# Fitting a nanobody to the helical face of a cellobiose PTS IIA component

How do you cover exposed hydrophobic side chains when amides and carboxylates sit right beside them? That is the problem at this mostly helical site on the cellobiose-specific IIA component of the PTS system from Malacoplasma iowae. Burying greasy surface generally pays, but burying a polar group without a partner costs.

Target sequence: MSFTYEKLAEVAFQIITFTGEAKSFAMLAIYAAKDKKFEEAKENIKKANENINKASEQHFDLIQKEASGETINVPLILMHAEDQLLSTQTLILMAEEMIDLHKKLAEK

Starting nanobody (VHH): QVQLVESGGGLVQPGGSLRLSCVDSRSISRLVMMNWYRQAPGKERELVAALLFRDNPRYADSVKGRFTISRDNAKNTVYLQMRDLKPEDTAVYYCNLRLGLFRPLAPWGQGTQVTVSS

Structure prediction before any mutation:
């Protein structure tokens, strides 16, 4: 099924919104760990993951419909949204490493 | 280059089960979507199951409740456990790595044939 520009832009904005929330929670997790508030850090990572999962669901629907291998006409905003999704996944992984590092520093 | 090898297909009776395997030659799948597709004769390839970020699984409606996707990182292997198989599940099954909608990370392999018939 082909998507209109408007529908692709709507998916892109939803991805951008959820990844923005996920990035915020990932950074809050790091800040909480710096303050030795490790349970708060863990809760913020949980919220980051919840938001990234919502963003990924929007992405999955597009891939499911484009399984034939045909190239869709990808608007620039959707390329941006996918880059935000991928960068946010990396940020979440790094935030977890930073939390672990701060835990080890607090034990010294 | 990433090379994906599918296996585990075969002939099975309706209601039966099969487990497909997809071996990932590199340990990069943690950051990418690991997907199972299928293509029946005369039909378009369709996405059947995916492992999203942190192994969050998603399924096409046609297989939800019957198929389970999973990963064993120690073996660099992704599985598709298929239960309660039906004749309409007959297809060649492929696995694929994707980085977003337009960024496949490996070429399509030859796939593995699943045939559900009496």

All structures and binding changes here are a model's predictions, not experimental observations. Numbering is sequential along each chain rather than by an antibody scheme. Every mutation is in the binder, and each mutant is built on and compared with the best design so far, the template.

## L52I and R58L

L52I with R58L versus the template: predicted to be equivalent. In CDR2, Leu52 rests on target Ser56, which Ile52 only grazes. Leu58 gives up arginine's salt bridge to target Glu57 but lies against target Ser56, Glu57 and Phe60. Either that bridge is worth little or the new packing compensates. Neither mutation is kept.

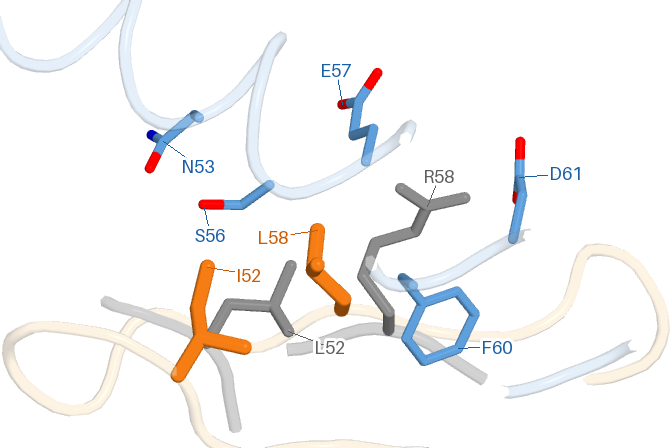
L52I and R58L near target Ser56, Glu57 and Phe60, with old side chains gray, new ones orange and target residues blue. The close-ups each come from a single predicted structure, whose polar contacts are dashed; the description keeps to bonds found in a majority of the models.

## R58K

The short version for R58K: likely no change in predicted binding. Lysine reproduces both the salt bridge to target Glu57 and the contact with target Phe60, so arginine's guanidinium seems to offer nothing special. The template stands.

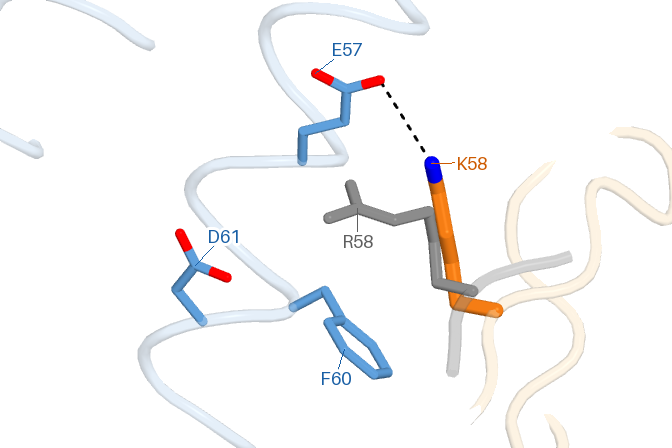
R58K beside target Glu57 and Phe60.

## R30S, V32A and F102L

According to the model, R30S, V32A and F102L together leave binding about the same. The CDR1 positions make no lasting target contact before or after. In CDR3, Leu102 loses phenylalanine's hold on target Val74, Met79 and Glu82, while binder Leu101 picks up target Leu78 and Glu82, perhaps compensating. None is kept.

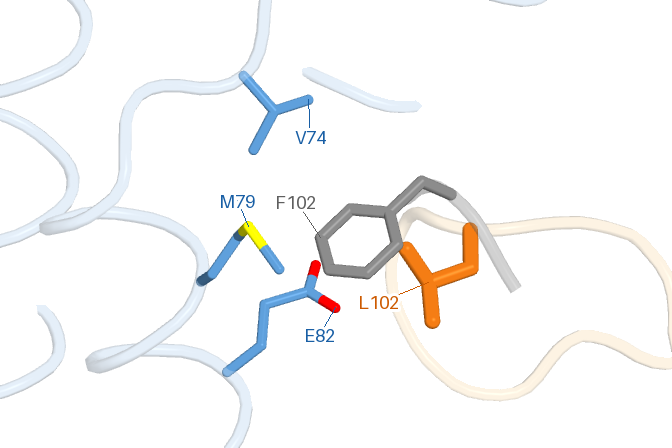
F102L with target Val74, Met79 and Glu82.

## L31R

The prediction for L31R places it level with the template. Like leucine, this CDR1 arginine touches target Leu93, and it adds a hydrogen bond to target Thr90. Such a bond may only replace one to water, and binder Leu101 also loses touch with target Glu66. Leu31 stays.

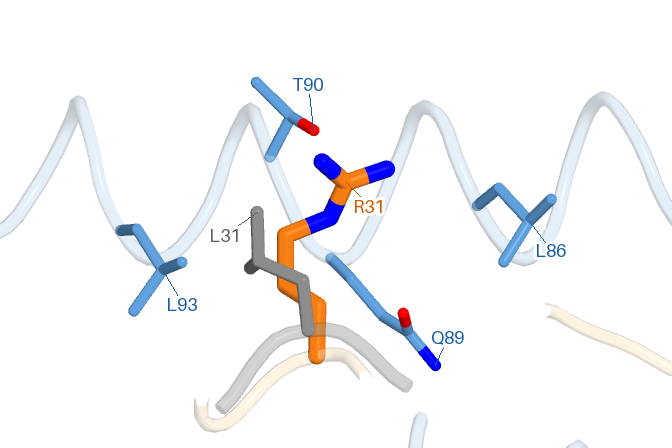
L31R near target Thr90 and Leu93.

## R58Y, L99M and L101D

R58Y, L99M and L101D together are expected to lower affinity, and are dropped. The mutant cannot be placed reliably on the target. In the template, Leu99 touches target Leu86, and Leu101 sits among target Leu62, Ile63, Glu66 and Ile72. A carboxylate in that greasy, acid-flanked spot is my main suspect, though the other mutations could contribute.

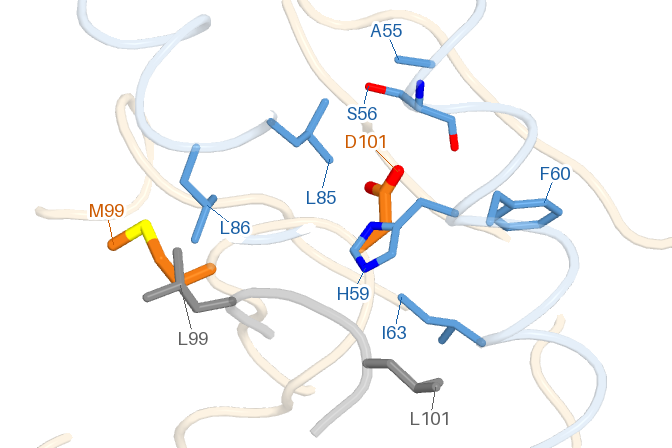
L101D and L99M laid onto the earlier design's pose, near target His59, Ile63 and Leu86.

## R54F

R54F, placed in the template, shifts predicted binding unfavorably. Arg54 in CDR2 hydrogen-bonds to target Asn49 and forms a salt bridge with target Glu96. Phenylalanine can do neither, a plausible cause, although the model finds no dependable arrangement to inspect. Arg54 stays.

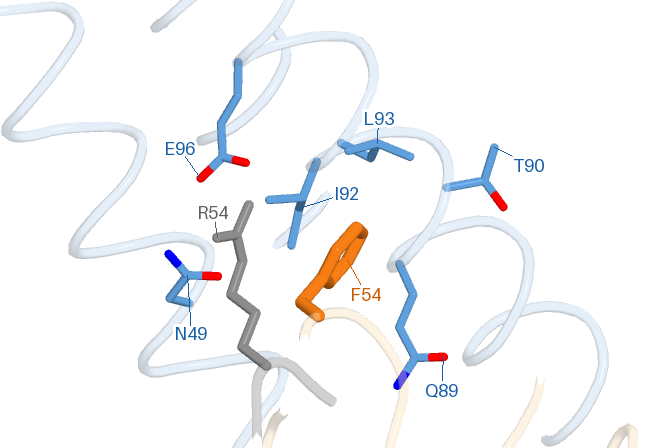
R54F near target Asn49, Leu93 and Glu96.

## R54Y

R54Y versus the template: predicted to be weaker, so it is discarded. Again the pose is uncertain. Tyrosine offers a hydroxyl, but on a bulky ring that may not suit the space around target Asn49 and Glu96.

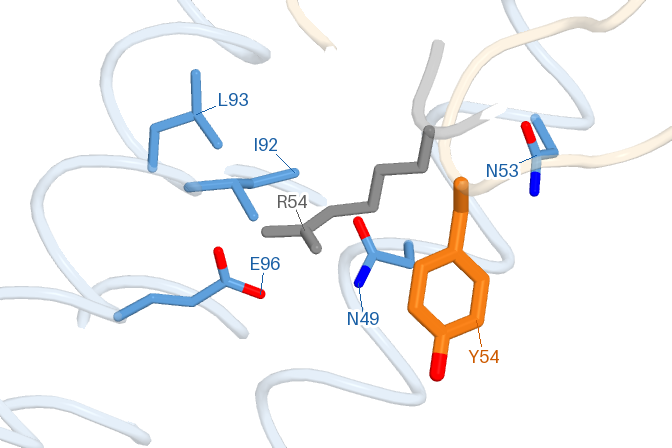
R54Y near target Asn49, Asn53 and Glu96.

## F53E and R98I

The short version for F53E with R98I: likely worse binding, as modelled, and neither is kept. No trustworthy pose emerges. Phe53 in CDR2 covers target Ile52, Gln89, Ile92 and Leu93, whereas Arg98 in CDR3 only brushes target Ile63. Putting a charge on that largely hydrophobic patch is the likelier culprit.

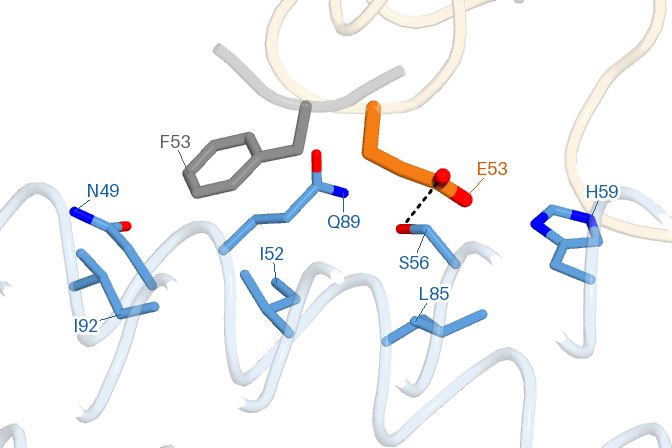
F53E with target Ile52, Gln89 and Ile92.

## L101V and R103N

According to the model, L101V with R103N leaves binding essentially unaffected. Val101 still touches target Leu62 and Ile63 and retains the backbone hydrogen bonds to target His59 and Glu82. Asn103 gives up the salt bridge to target Asp83, which therefore looks dispensable. The template is unchanged.

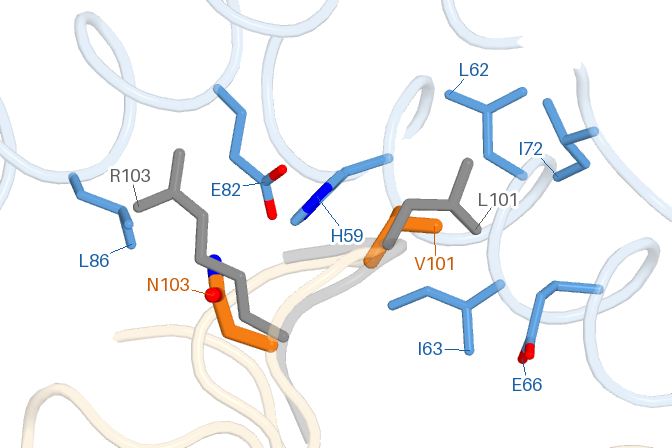
L101V and R103N near target His59, Leu62, Ile63 and Glu82.

## L52Y

The prediction for L52Y places it above the template. Leucine reaches only target Ser56, but tyrosine extends to target His59, Phe60 and Leu85, hydrogen-bonding to His59 and the Phe60 backbone. The larger, polar-tipped ring apparently fills unused space, outweighing lost framework contacts with target Ala67 and Ser68. This mutant becomes the template.

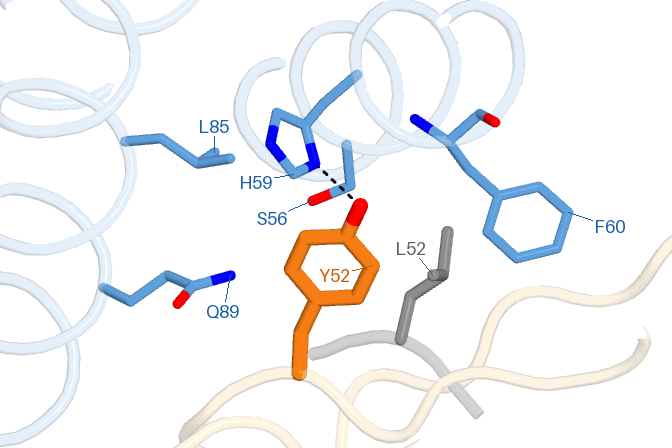
L52Y among target Ser56, His59, Phe60 and Leu85.

## R58D and L101F

R58D with L101F is expected to raise affinity greatly, and both are carried forward. In the current template Leu101 merely skims target Glu82, whereas Phe101 settles against target Ile15, His59, Leu62 and Leu78. Asp58 keeps the contact with target Phe60 but loses the bridge to target Glu57.

Added hydrophobic burial is a tempting explanation, but neither mutation is tested alone. Binder Tyr52 also shifts toward target Glu57 and loses its hydrogen bonds, so those appear optional.

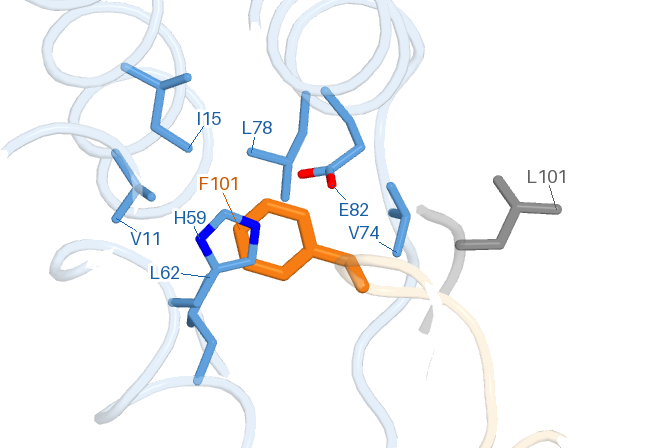
L101F among target Ile15, His59, Leu62 and Leu78.

## F53H, R54E and N56L

F53H, R54E and N56L, placed in the template, shift predicted binding sharply for the worse. His53 hydrogen-bonds to target Asn49 but loses phenylalanine's contacts with target Gln89 and Leu93. Glu54 replaces the salt bridge to target Glu96 with a nearby like charge. Leu56 adds target Glu57 to asparagine's contact with target Asn53. Lost packing and repulsion probably dominate, and all three are dropped.

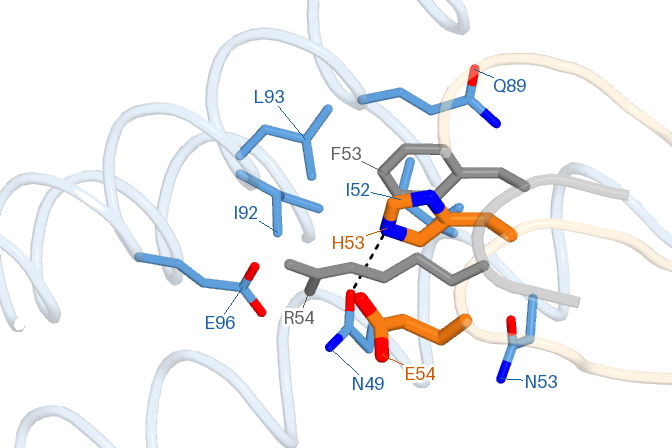
F53H and R54E near target Asn49, Ile52, Leu93 and Glu96.

## N56H

N56H versus the template: predicted to be stronger. Asparagine at this CDR2 position simply leans on target Asn53. Histidine lies against both target Asn53 and Glu57 and hydrogen-bonds to each, so imidazole seems to supply the right reach and polarity together. His56 joins the template.

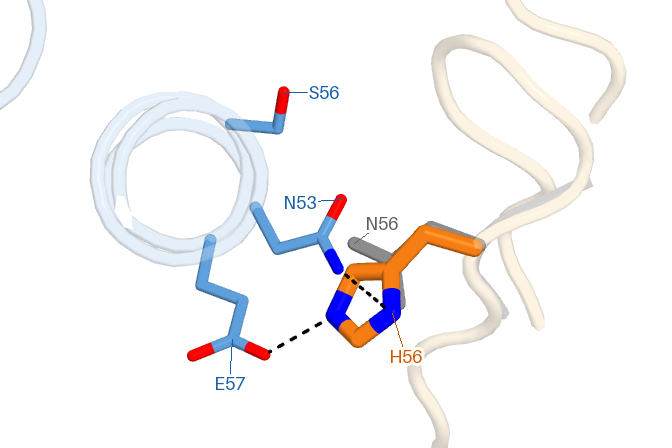
N56H beside target Asn53 and Glu57.

## Y52M and Y59F

The short version for Y52M with Y59F: likely much worse binding in the model. Met52 keeps target Ser56 but loses tyrosine's contact with target Glu57. Binder residue 59 hardly meets target Phe60 either way. The framework also loses Arg45's backbone hydrogen bond to target Ser68, so the ring at 52 may help seat the whole binder. Both tyrosines stay.

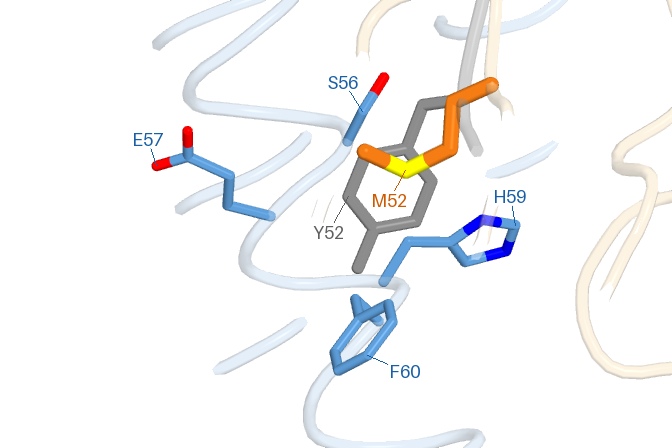
Y52M near target Ser56, Glu57 and Phe60.

## V32P, R54H and F102L

According to the model, V32P, R54H and F102L together increase binding, giving a new template. Pro32, like valine, stays clear of the target. His54 trades the salt bridge to target Glu96 for a hydrogen bond to target Asn49, while still touching target Leu93. Phe102 has no stable contact in the outgoing template, but Leu102 nestles against target Val74, Met79 and Glu82.

That reverses the earlier F102L picture, suggesting that the fit depends on neighbors such as binder Phe101. No single mutation can claim the gain.

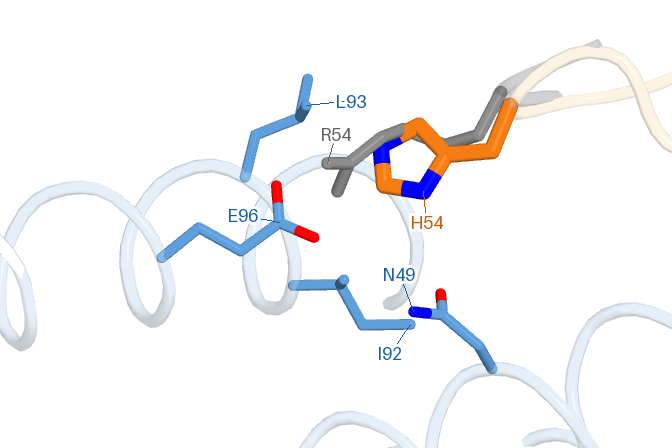
R54H near target Asn49, Leu93 and Glu96.

## Y52R, F53M and L102K

The prediction for Y52R, F53M and L102K places the mutant far below the template, with no reliable pose. It removes the rings lying on target Ser56 and Leu93 and puts a charge where leucine meets target Val74 and Met79. Any of these could hurt, and none is kept.

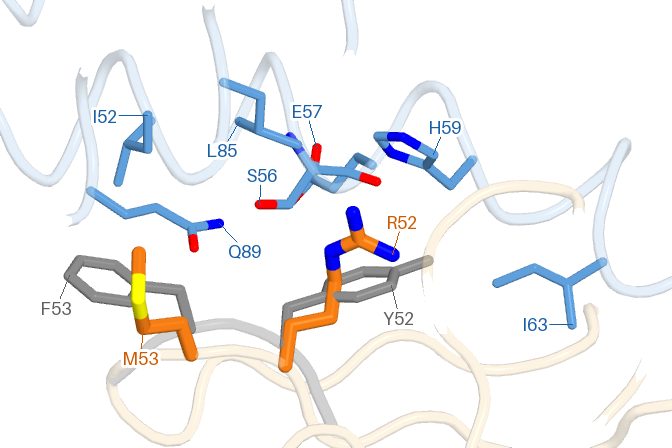
Y52R and F53M laid onto the earlier design's pose, near target Ile52, Ser56, Glu57 and Gln89.

## H56E and L102N

H56E with L102N is expected to lower affinity substantially, so the template stands. The model cannot settle on a pose, but glutamate would plausibly repel target Glu57, histidine's former partner. Asparagine is also a poor substitute for leucine against target Val74 and Met79.

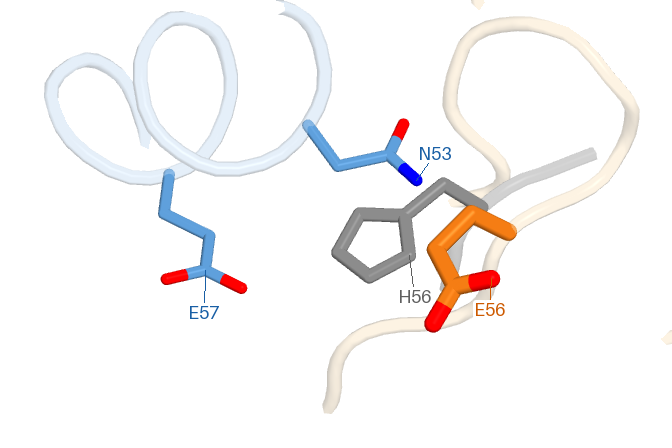
H56E beside target Asn53 and Glu57.

## H56Q, D58S and L102I

H56Q, D58S and L102I, placed in the template, weaken predicted binding markedly. Gln56 still hydrogen-bonds to target Asn53 but lets go of target Glu57. Ser58 touches target Phe60 as aspartate does. Ile102 loses leucine's contacts, perhaps because its branching fits differently. The losses at 56 and 102 could both matter, and the mutant is dropped.

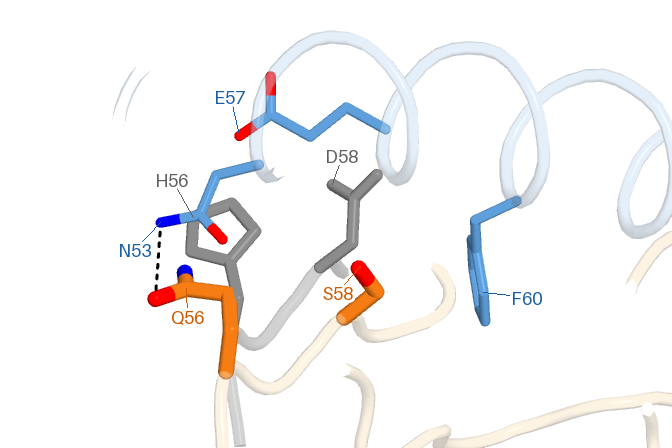
H56Q and D58S near target Asn53, Glu57 and Phe60.

## F101K

F101K versus the template: predicted to be weaker. Phe101 lies against target His59, Leu62, Ile63 and Glu82, while lysine finds no lasting partner, despite the nearby acid. Binder Leu102 also slips off its patch, suggesting that the ring supports its neighbor. Phe101 stays.

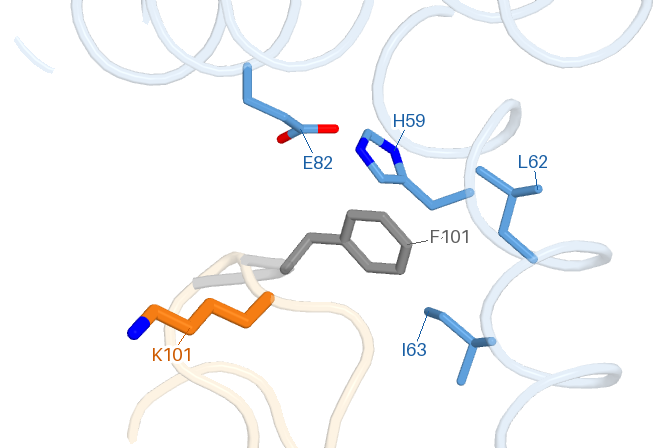
F101K with target His59, Leu62, Ile63 and Glu82.

## What this target wants from a binder

The best design carries V32P, L52Y, R54H, N56H, R58D, L101F and F102L. Its interface is confidently modelled, and it is predicted to bind far better than the starting nanobody.

Final sequence: QVQLVESGGGLVQPGGSLRLSCVDSRSISRLPMMNWYRQAPGKERELVAALYFHDHPDYADSVKGRFTISRDNAKNTVYLQMRDLKPEDTAVYYCNLRLGFLRPLAPWGQGTQVTVSS

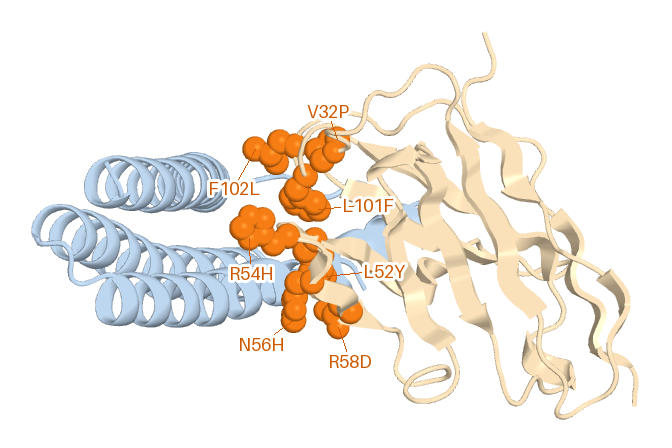
The final complex, with the target pale blue, the binder pale orange and side chains that differ from the start as orange spheres.

In CDR2, the predictions favor tyrosine at 52 along target Ser56 and Glu57, phenylalanine at 53 over target Ile52, Ile92 and Leu93, and histidine at 56 bonding to target Asn53 and Glu57. Position 54 does best with histidine or arginine, both able to reach target Asn49. Position 58 touches target Phe60 and needs no positive charge.

In CDR3, they favor hydrophobic side chains: phenylalanine at 101 against target His59, Leu62 and Ile63, with leucine at 102 on target Val74 and Met79. Framework Tyr37, Arg45 and Leu47 are never mutated, but complete the modelled interface along the target from Phe60 to Ser68.

The predictions argue against phenylalanine or tyrosine at binder position 54 and lysine at 101. With less certainty, because the mutations come in groups, they also disfavor acids at 53, 54, 56 and 101, polar side chains at 102, and giving up the ring at 52. On this surface, close packing and well-placed hydrogen bonds appear to matter more than preserving the starting salt bridges.